The target is a Cyanophyceae RNase III domain-containing protein, possibly just one domain of it: MTLEEHLGYFFFDKQLLRQALTTPAYALEQQQQGQTCADQQSYALLGAALFTTVLSELLIRMGYDTQESITEARKPLETEATLAKIAEDIGVSYVMKLDTTAKQNRDPNSALLAATLTALVGAIYFDGGFRETREVIRRLYRAAFPEDL

The starting binder is a nanobody: DVQLVESGGGLVQAGGSLRLSCAASGFTISKYLMYWGRQAPGKGREWVSGIYPGFDATAYASSVKGRFTISRDNAKNTLYLQMNNLKPEDTALYYCVKLSGRKDGSREPGDRVKYWGQGTQVTVSS

Folding the sequences together gives this model.
């Protein structure tokens, strides 16, 4: 399955998808070769806020009703480890744009996987808006929540 | 019918340990968000710890983090709370909760039918 099939979202503007997949180190290598190349970082900032928003909504809909219970229940879903596992499961590692050094490494970089997934969510927001972004996040976390949300 | 039966409470000295059990019937615990709550004498209910059906994800109130561990045994359909380094302020009636569907006619987010056990008393002496 393609990345877009795993996400359940197909980009209208594929340049947004390519930017979300572009790591900072890859973009730096391209710029050092005289190429204009934007990276994922601004999308990841937006995506992090979108994860927090949607996961908080889902927990409230589950019946969590205090600031502490919502906050503490959300945290394990937003860890680097959890996001990296989701990213790996949907094949993000096969389509990321990595710098030369990262391509030579054999170990998965969970920070980079998590950041790229987060950037994809930000890019979906720019391409498709909040409703589409919410549905993608719900799909990514369907194992943790009942389907009636 | 959904049933939740807590056990394993008792009297223990500060610094001690207890393991609480919540035996579930009428549903499969591995498919639902489950949590432990507690209620101290004269106080409101407090969420203590939750476990997700996926991601092997667990969560804890700040007052118990590092001391308590939530787990489940899917073969026994049982939820557990391992409580270490117990303190007098942990004295409470402990109960497990299953969240269910929305209440009929409710318009409020999160207004769901909840199933509770009778609870098991934990008393920590100083």
């Amino acid at each position: 399955m393609t990345l877009e099939e795993h996400l359940g979202y197909f980009f209208f503007d594929k340049q947004l998808l390519r930017q979300a997949l572009t790591t900072p180190a890859y973009a730096l290598e391209q710029q050092q070769q005289g190429q204009t190349c934007a990276d994922q970082q601004s999308y990841a900032l937006l995506g992090a806020a979108l994860f927090t928003t949607v996961l908080s909504e889902l927990l409230i809909r589950m019946g969590y009703d205090t600031q502490e219970s919502i906050t503490e229940a959300r945290k394990p879903l937003e860890t680097e480890a959890t996001l990296a596992k989701i990213a790996e499961d949907i094949g993000v590692s096969y389509v990321m744009k990595l710098d030369t050094t990262a391509k030579q490494n054999r170990d998965p970089n969970s920070a980079l996987l998590a950041a790229t997934l987060t950037a994809l969510v930000g890019a979906i927001y720019f391409d498709g808006g909040f409703r589409e972004t919410r549905e993608v996040i719900r799909r990514l976390y369907r194992a943790a929540f009942p389907e009636d949300l | 019918d959904v049933q939740l039966v807590e056990s394993g409470g008792g009297l223990v000295q500060a610094g001690g340990s207890l393991r609480l059990s919540c035996a579930a019937s009428g549903f499969t615990i591995s498919k639902y968000l489950m949590y432990w709550g507690r209620q101290a004498p004269g106080k409101g209910r407090e969420w203590v710890s939750g476990i997700y059906p996926g991601f092997d994800a667990t969560a804890y109130a700040s007052s118990v983090k590092g001391r308590f561990t939530i787990s489940r045994d899917n073969a026994k359909n049982t939820l557990y709370l391992q409580m270490n380094n117990l303190k007098p302020e942990d004295t409470a009636l402990y109960y497990c909760v299953k969240l269910s569907g929305r209440k009929d006619g409710s318009r409020e987010p999160g207004d769901r039918v909840k199933y509770w056990g009778q609870g098991t008393q934990v008393t920590v002496s100083s």

Both chains are numbered sequentially, without an antibody numbering scheme. All complexes here are models, and all binding outcomes are predictions drawn from them.

The site is largely helical. In the binder's CDR2, Tyr52 lies against target Leu59, Ala73, Leu77, Ala144 and Phe145 and hydrogen-bonds to the Ala73 backbone, while binder Phe55 reaches target Thr82, Ile86 and Tyr141. CDR1 meets target Tyr64, CDR3 meets Arg61, Met62 and Asp148, and the framework makes polar contacts with target Glu68 and Glu72.

Round 1 introduces Tyr52Arg and Gly110Phe into the binder and is expected to reduce affinity sharply. No reliable pose emerges. Placing a charge in the tyrosine's nonpolar surroundings is a plausible cause, though Phe110 may contribute.

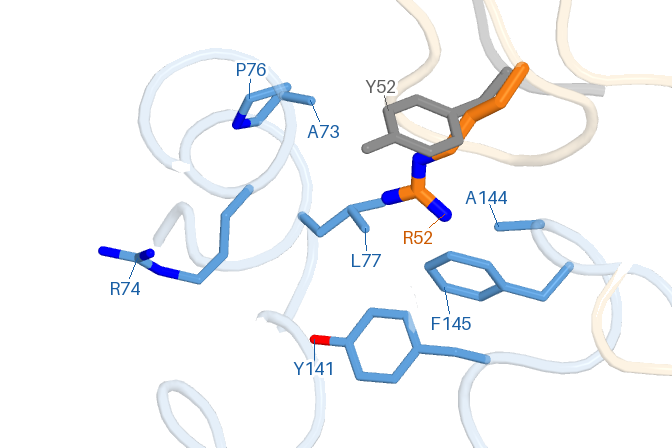
Tyr52Arg overlaid on the earlier pose, with the old side chain gray, the new one orange, and target residues including Ala73, Leu77 and Phe145 blue. Each close-up shows one of several predicted models, with close polar atoms joined by dashes; the description keeps to bonds found in a majority of the models.

Round 2 combines Tyr52Ala, Pro53Asp and Leu99Phe, and predicted affinity again falls steeply. The binder cannot be placed with confidence. Alanine removes the ring and aspartate puts a charge where proline touched target Ala144, so either could disrupt CDR2 packing.

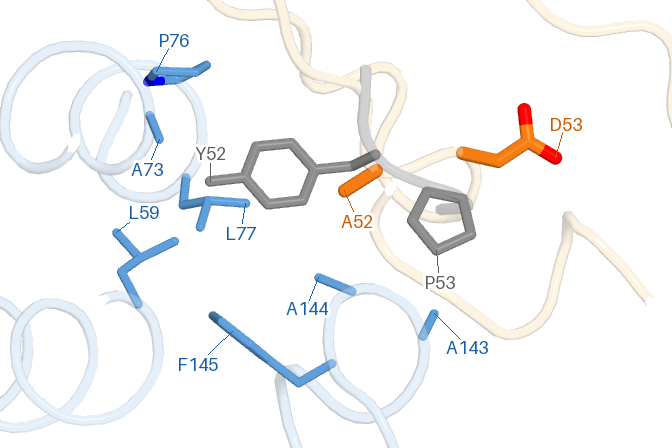
Tyr52Ala and Pro53Asp near target Leu59, Leu77 and Ala144.

Round 3, Leu33Pro with Gly54Ala, is expected to enhance affinity. Binder position 33 shifts from target Tyr64 to Met62 and Pro146, while binder Tyr35 picks up Tyr64. Position 54 trades a backbone hydrogen bond to target Ala143 for packing against Ala143 and Ala144. The added nonpolar contact may outweigh the lost salt bridge between binder Arg112 and target Asp148. Both mutations are kept.

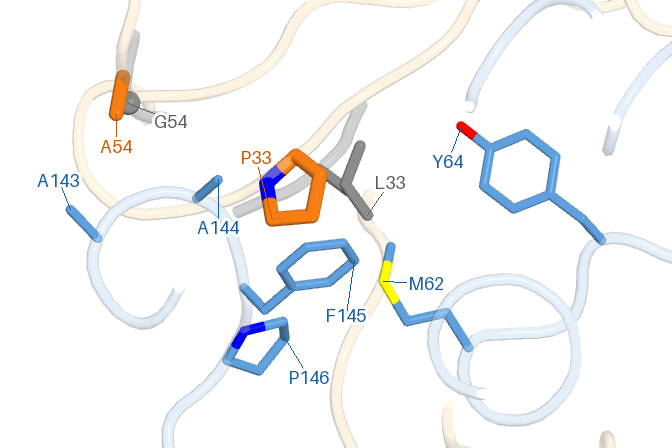
Leu33Pro and Gly54Ala with target Met62, Tyr64, Ala143, Ala144 and Pro146.

In round 4, Ala54Ile and Gly101Arg are expected to reduce affinity greatly. Isoleucine reaches the same two target alanines, while Arg101 forms a salt bridge with target Glu147 but approaches the like-charged Arg138. Binder Tyr52 loses target Leu59, suggesting that bulk or repulsion shifts the fit.

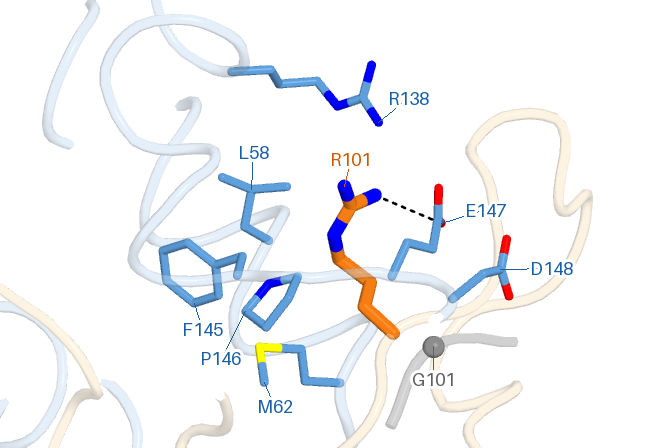
Gly101Arg near target Arg138 and Glu147.

Round 5 tries Pro33Leu, Tyr52Phe and Gly110Pro, which lower predicted affinity. Phe52 retains the ring's packing but loses the hydrogen bond to target Ala73. Leu33 adds target Phe145 and Pro110 meets target Arg61, yet binder Tyr35 comes off target Tyr64. No single mutation can be blamed.

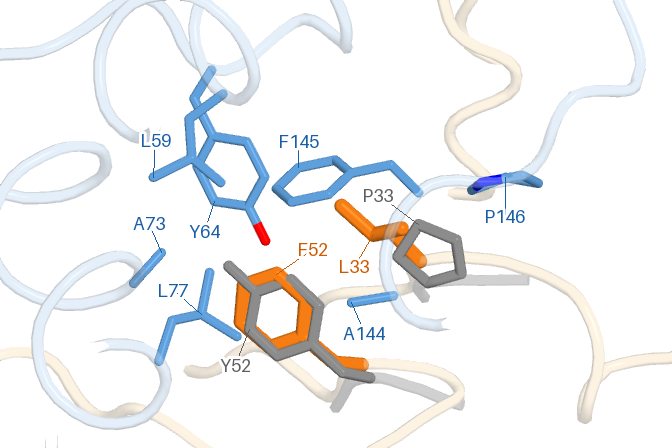
Tyr52Phe and Pro33Leu among target Leu59, Tyr64, Ala73 and Phe145.

Round 6, Ser100Lys alone, is expected to leave affinity about the same. Serine only grazes target Met62 and Pro146, and lysine only grazes Met62. The round 3 design remains the best so far.

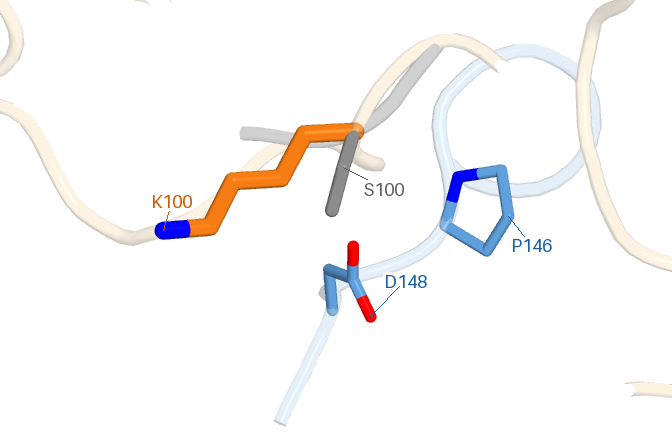
Ser100Lys beside target Pro146 and Asp148.

In round 7, Arg112Asn is expected to enhance affinity. Arginine lay along target Arg61, Met62 and Gly63, whereas asparagine rests on Met62 and hydrogen-bonds to its backbone. A short, neutral amide probably suits this spot better than a positive charge beside Arg61. The mutation carries forward.

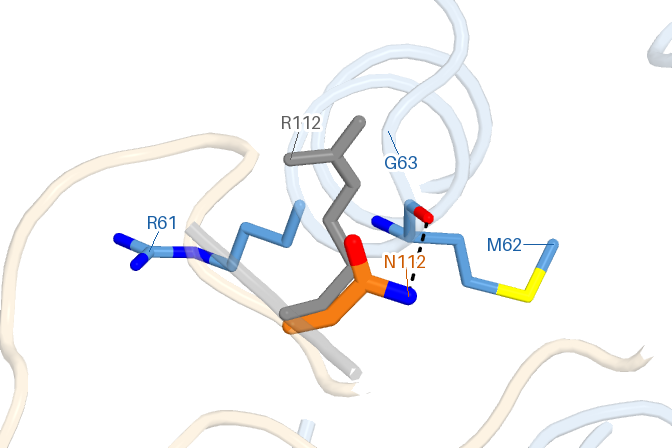
Arg112Asn against target Arg61, Met62 and Gly63.

Round 8 brings Tyr52Phe, Ala54Gly and Gly110Phe, with a large expected reduction in affinity. Phe52 loses the hydrogen bond to target Ala73 and contact with Phe145. Gly54 exchanges its packing for a backbone bond to target Ala143. Phe110's new contact with target Ile60 apparently does not compensate.

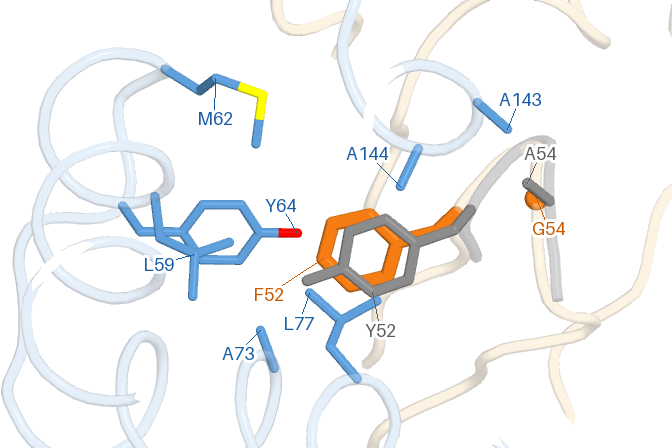
Tyr52Phe and Ala54Gly near target Ala73, Leu77, Ala143 and Ala144.

Round 9 combines Ala54Gly, Gly110Tyr and Asn112Arg and is also expected to reduce affinity greatly. Tyr110 reaches target Ile60, but Gly54 scarcely meets target Ala143 and Arg112 forfeits the bond to target Met62. Undoing two retained mutations probably explains much of the loss.

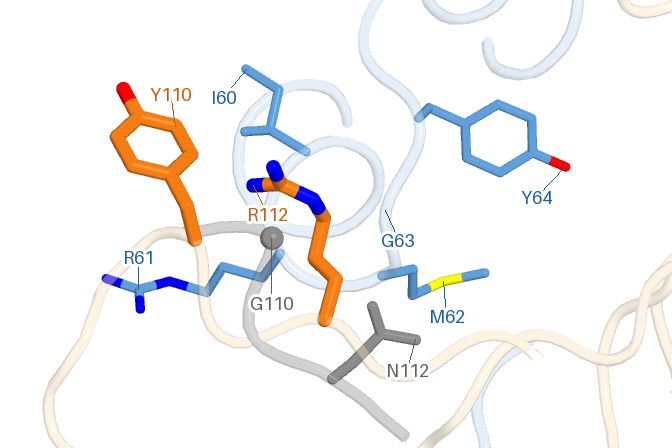
Asn112Arg and Gly110Tyr along target Ile60 through Tyr64.

With Tyr52Arg, Pro53Leu and Phe55Arg in round 10, predicted affinity drops steeply. There is no dependable pose to inspect, but both CDR2 rings become charged side chains, a likely mismatch for their mostly hydrophobic patches.

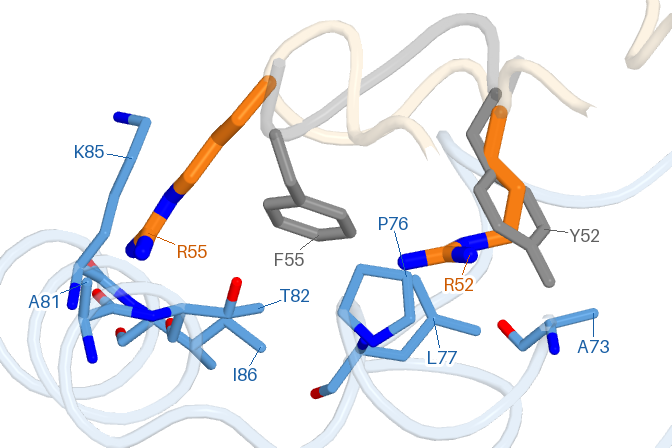
Tyr52Arg and Phe55Arg overlaid on the earlier pose, near target Leu77, Thr82 and Ile86.

Round 11 tests Lys31Arg, Ala54Gly and Gly110Phe, which are expected to reduce affinity. Neither Arg31 nor Phe110 holds a steady contact. Gly54 regains its backbone bond to target Ala143, so that bond may be a poor substitute for alanine's packing.

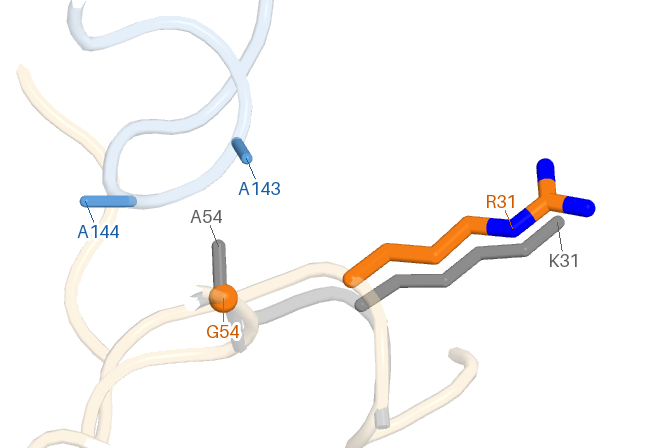
Ala54Gly and Lys31Arg, shown with target Ala143 and Ala144.

In round 12, Ala59Tyr, Gly110Tyr and Asn112Trp lower predicted affinity. Where alanine touched only target Pro76, Tyr59 adds Tyr64, Glu72 and Ala73, with a hydrogen bond to Tyr64. However, Tyr110 finds no lasting partner, Trp112 lacks the bond to target Met62, and binder Tyr52 leaves target Leu59. These losses may outweigh the gains.

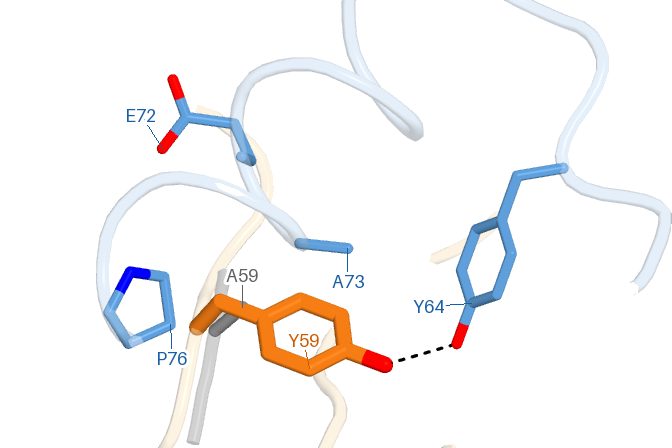
Ala59Tyr against target Tyr64, Glu72, Ala73 and Pro76.

Round 13, with Pro33Val, Tyr52Arg and Arg107Tyr, is expected to reduce affinity severely. As with the other Arg52 variants, the pose is uncertain, which points to the shared mutation without isolating it.

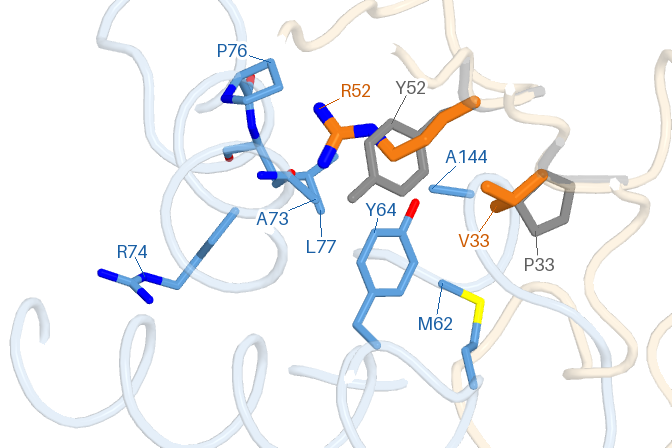
Tyr52Arg and Pro33Val overlaid on the earlier pose, near target Met62, Ala73 and Leu77.

Round 14 makes Tyr52Trp, Gly101Glu and Asp111Ser, and a large reduction in affinity is expected. Trp52 preserves tyrosine's contacts, Glu101 gains a salt bridge with target Arg138, and position 111 stays off the target. The contacts do not explain the result, though CDR3 may need glycine's flexibility at 101.

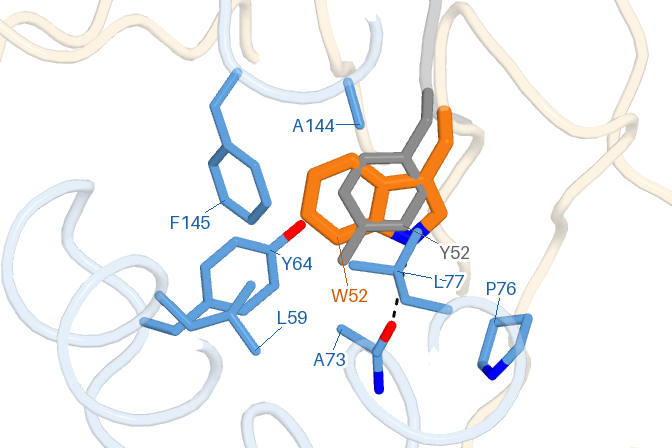
Tyr52Trp among target Leu59, Ala73, Leu77 and Phe145.

In round 15, Phe55Leu and Gly101Asn are expected to reduce affinity substantially. Leucine keeps target Thr82 and Tyr141 but loses Ile86 and Ala144, and binder Ala54 also loses Ala144. Asn101 makes backbone hydrogen bonds to target Pro146 and Asp148, but new polar contacts seemingly cannot repay the thinner CDR2 packing.

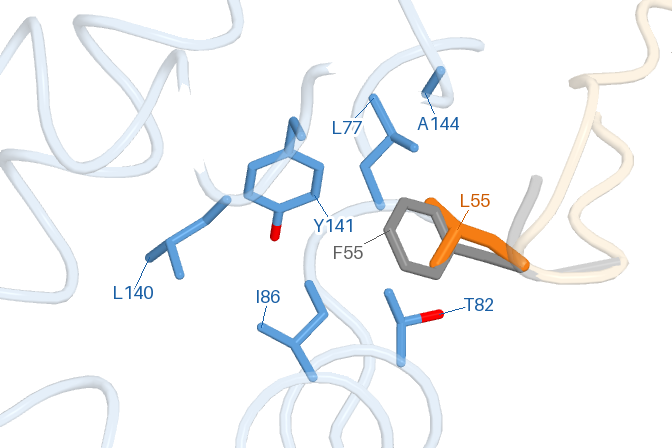
Phe55Leu near target Thr82, Ile86, Tyr141 and Ala144.

Round 16 joins Tyr32Ser, Tyr52Phe and Asp104Glu and is expected to enhance affinity. Positions 32 and 104 have no steady contact before or after. Phe52 stays against target Leu59, Ala73, Leu77 and Ala144, losing Phe145 and the hydrogen bond. The contacts leave the gain unexplained, but the hydroxyl appears dispensable here. All three mutations enter the best design so far.

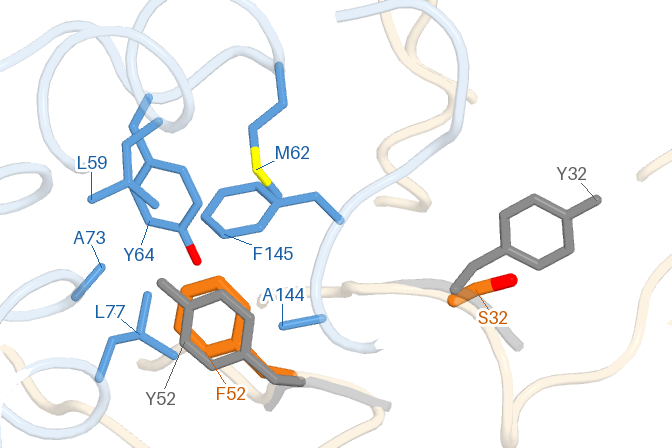
Tyr52Phe and Tyr32Ser, shown with target Leu59, Ala73, Leu77 and Ala144.

Round 17 pairs Ala54Gly with Ser100Thr, reducing predicted affinity. Thr100 brushes target Pro146 just as serine did, while Gly54 gives up packing on target Ala143 and Ala144. The missing methyl group is the likelier cause, although binder Arg102 also ends up near the like-charged target Arg61.

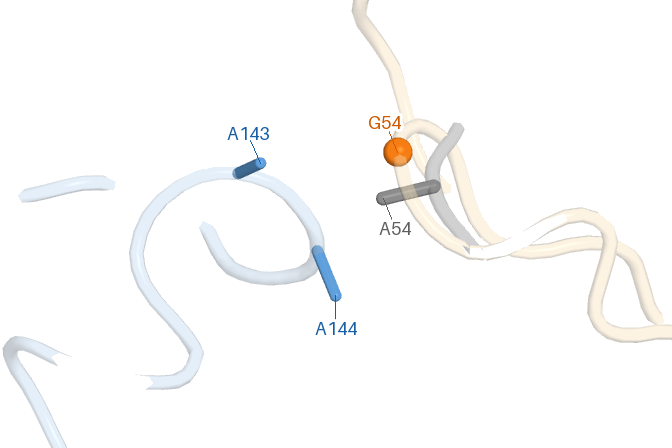
Ala54Gly beside target Ala143 and Ala144.

The best design overall comes from round 16 and is expected to bind far more strongly than the start. It carries Tyr32Ser, Leu33Pro, Tyr52Phe, Gly54Ala, Asp104Glu and Arg112Asn: DVQLVESGGGLVQAGGSLRLSCAASGFTISKSPMYWGRQAPGKGREWVSGIFPAFDATAYASSVKGRFTISRDNAKNTLYLQMNNLKPEDTALYYCVKLSGRKEGSREPGDNVKYWGQGTQVTVSS

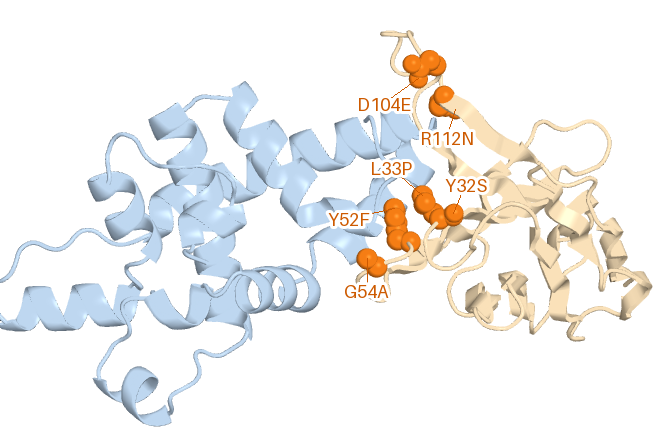
The final complex, with the target pale blue, the binder pale orange, and side chains that differ from the start as orange spheres.

The predictions favor a hydrophobic CDR2 at the heart of the interface: phenylalanine or tyrosine at 52 against target Leu59, Ala73 and Leu77, proline at 53 and alanine at 54 against target Ala144, and phenylalanine at 55 reaching target Ile86 and Tyr141. Around target Met62 and Tyr64, the favored design uses binder Pro33, Tyr35 and Leu99, with a short, neutral side chain at 112. Asn112 is the only gain traced to a single mutation, although its hydrogen bond is absent from the final model. Framework Trp47, Ser62 and Lys65, never varied, hold the target helix bearing Glu68 and Glu72.

The predictions disfavor charges at binder positions 52, 53 and 55, removing either CDR2 ring, and glycine or isoleucine at 54. Every variant replacing binder Gly101 or Gly110 also fares worse, even with new salt bridges or packing. These cautions all come from combined mutations, but together they favor preserving the close nonpolar fit of CDR2 and those two CDR3 glycines over adding contacts at the rim.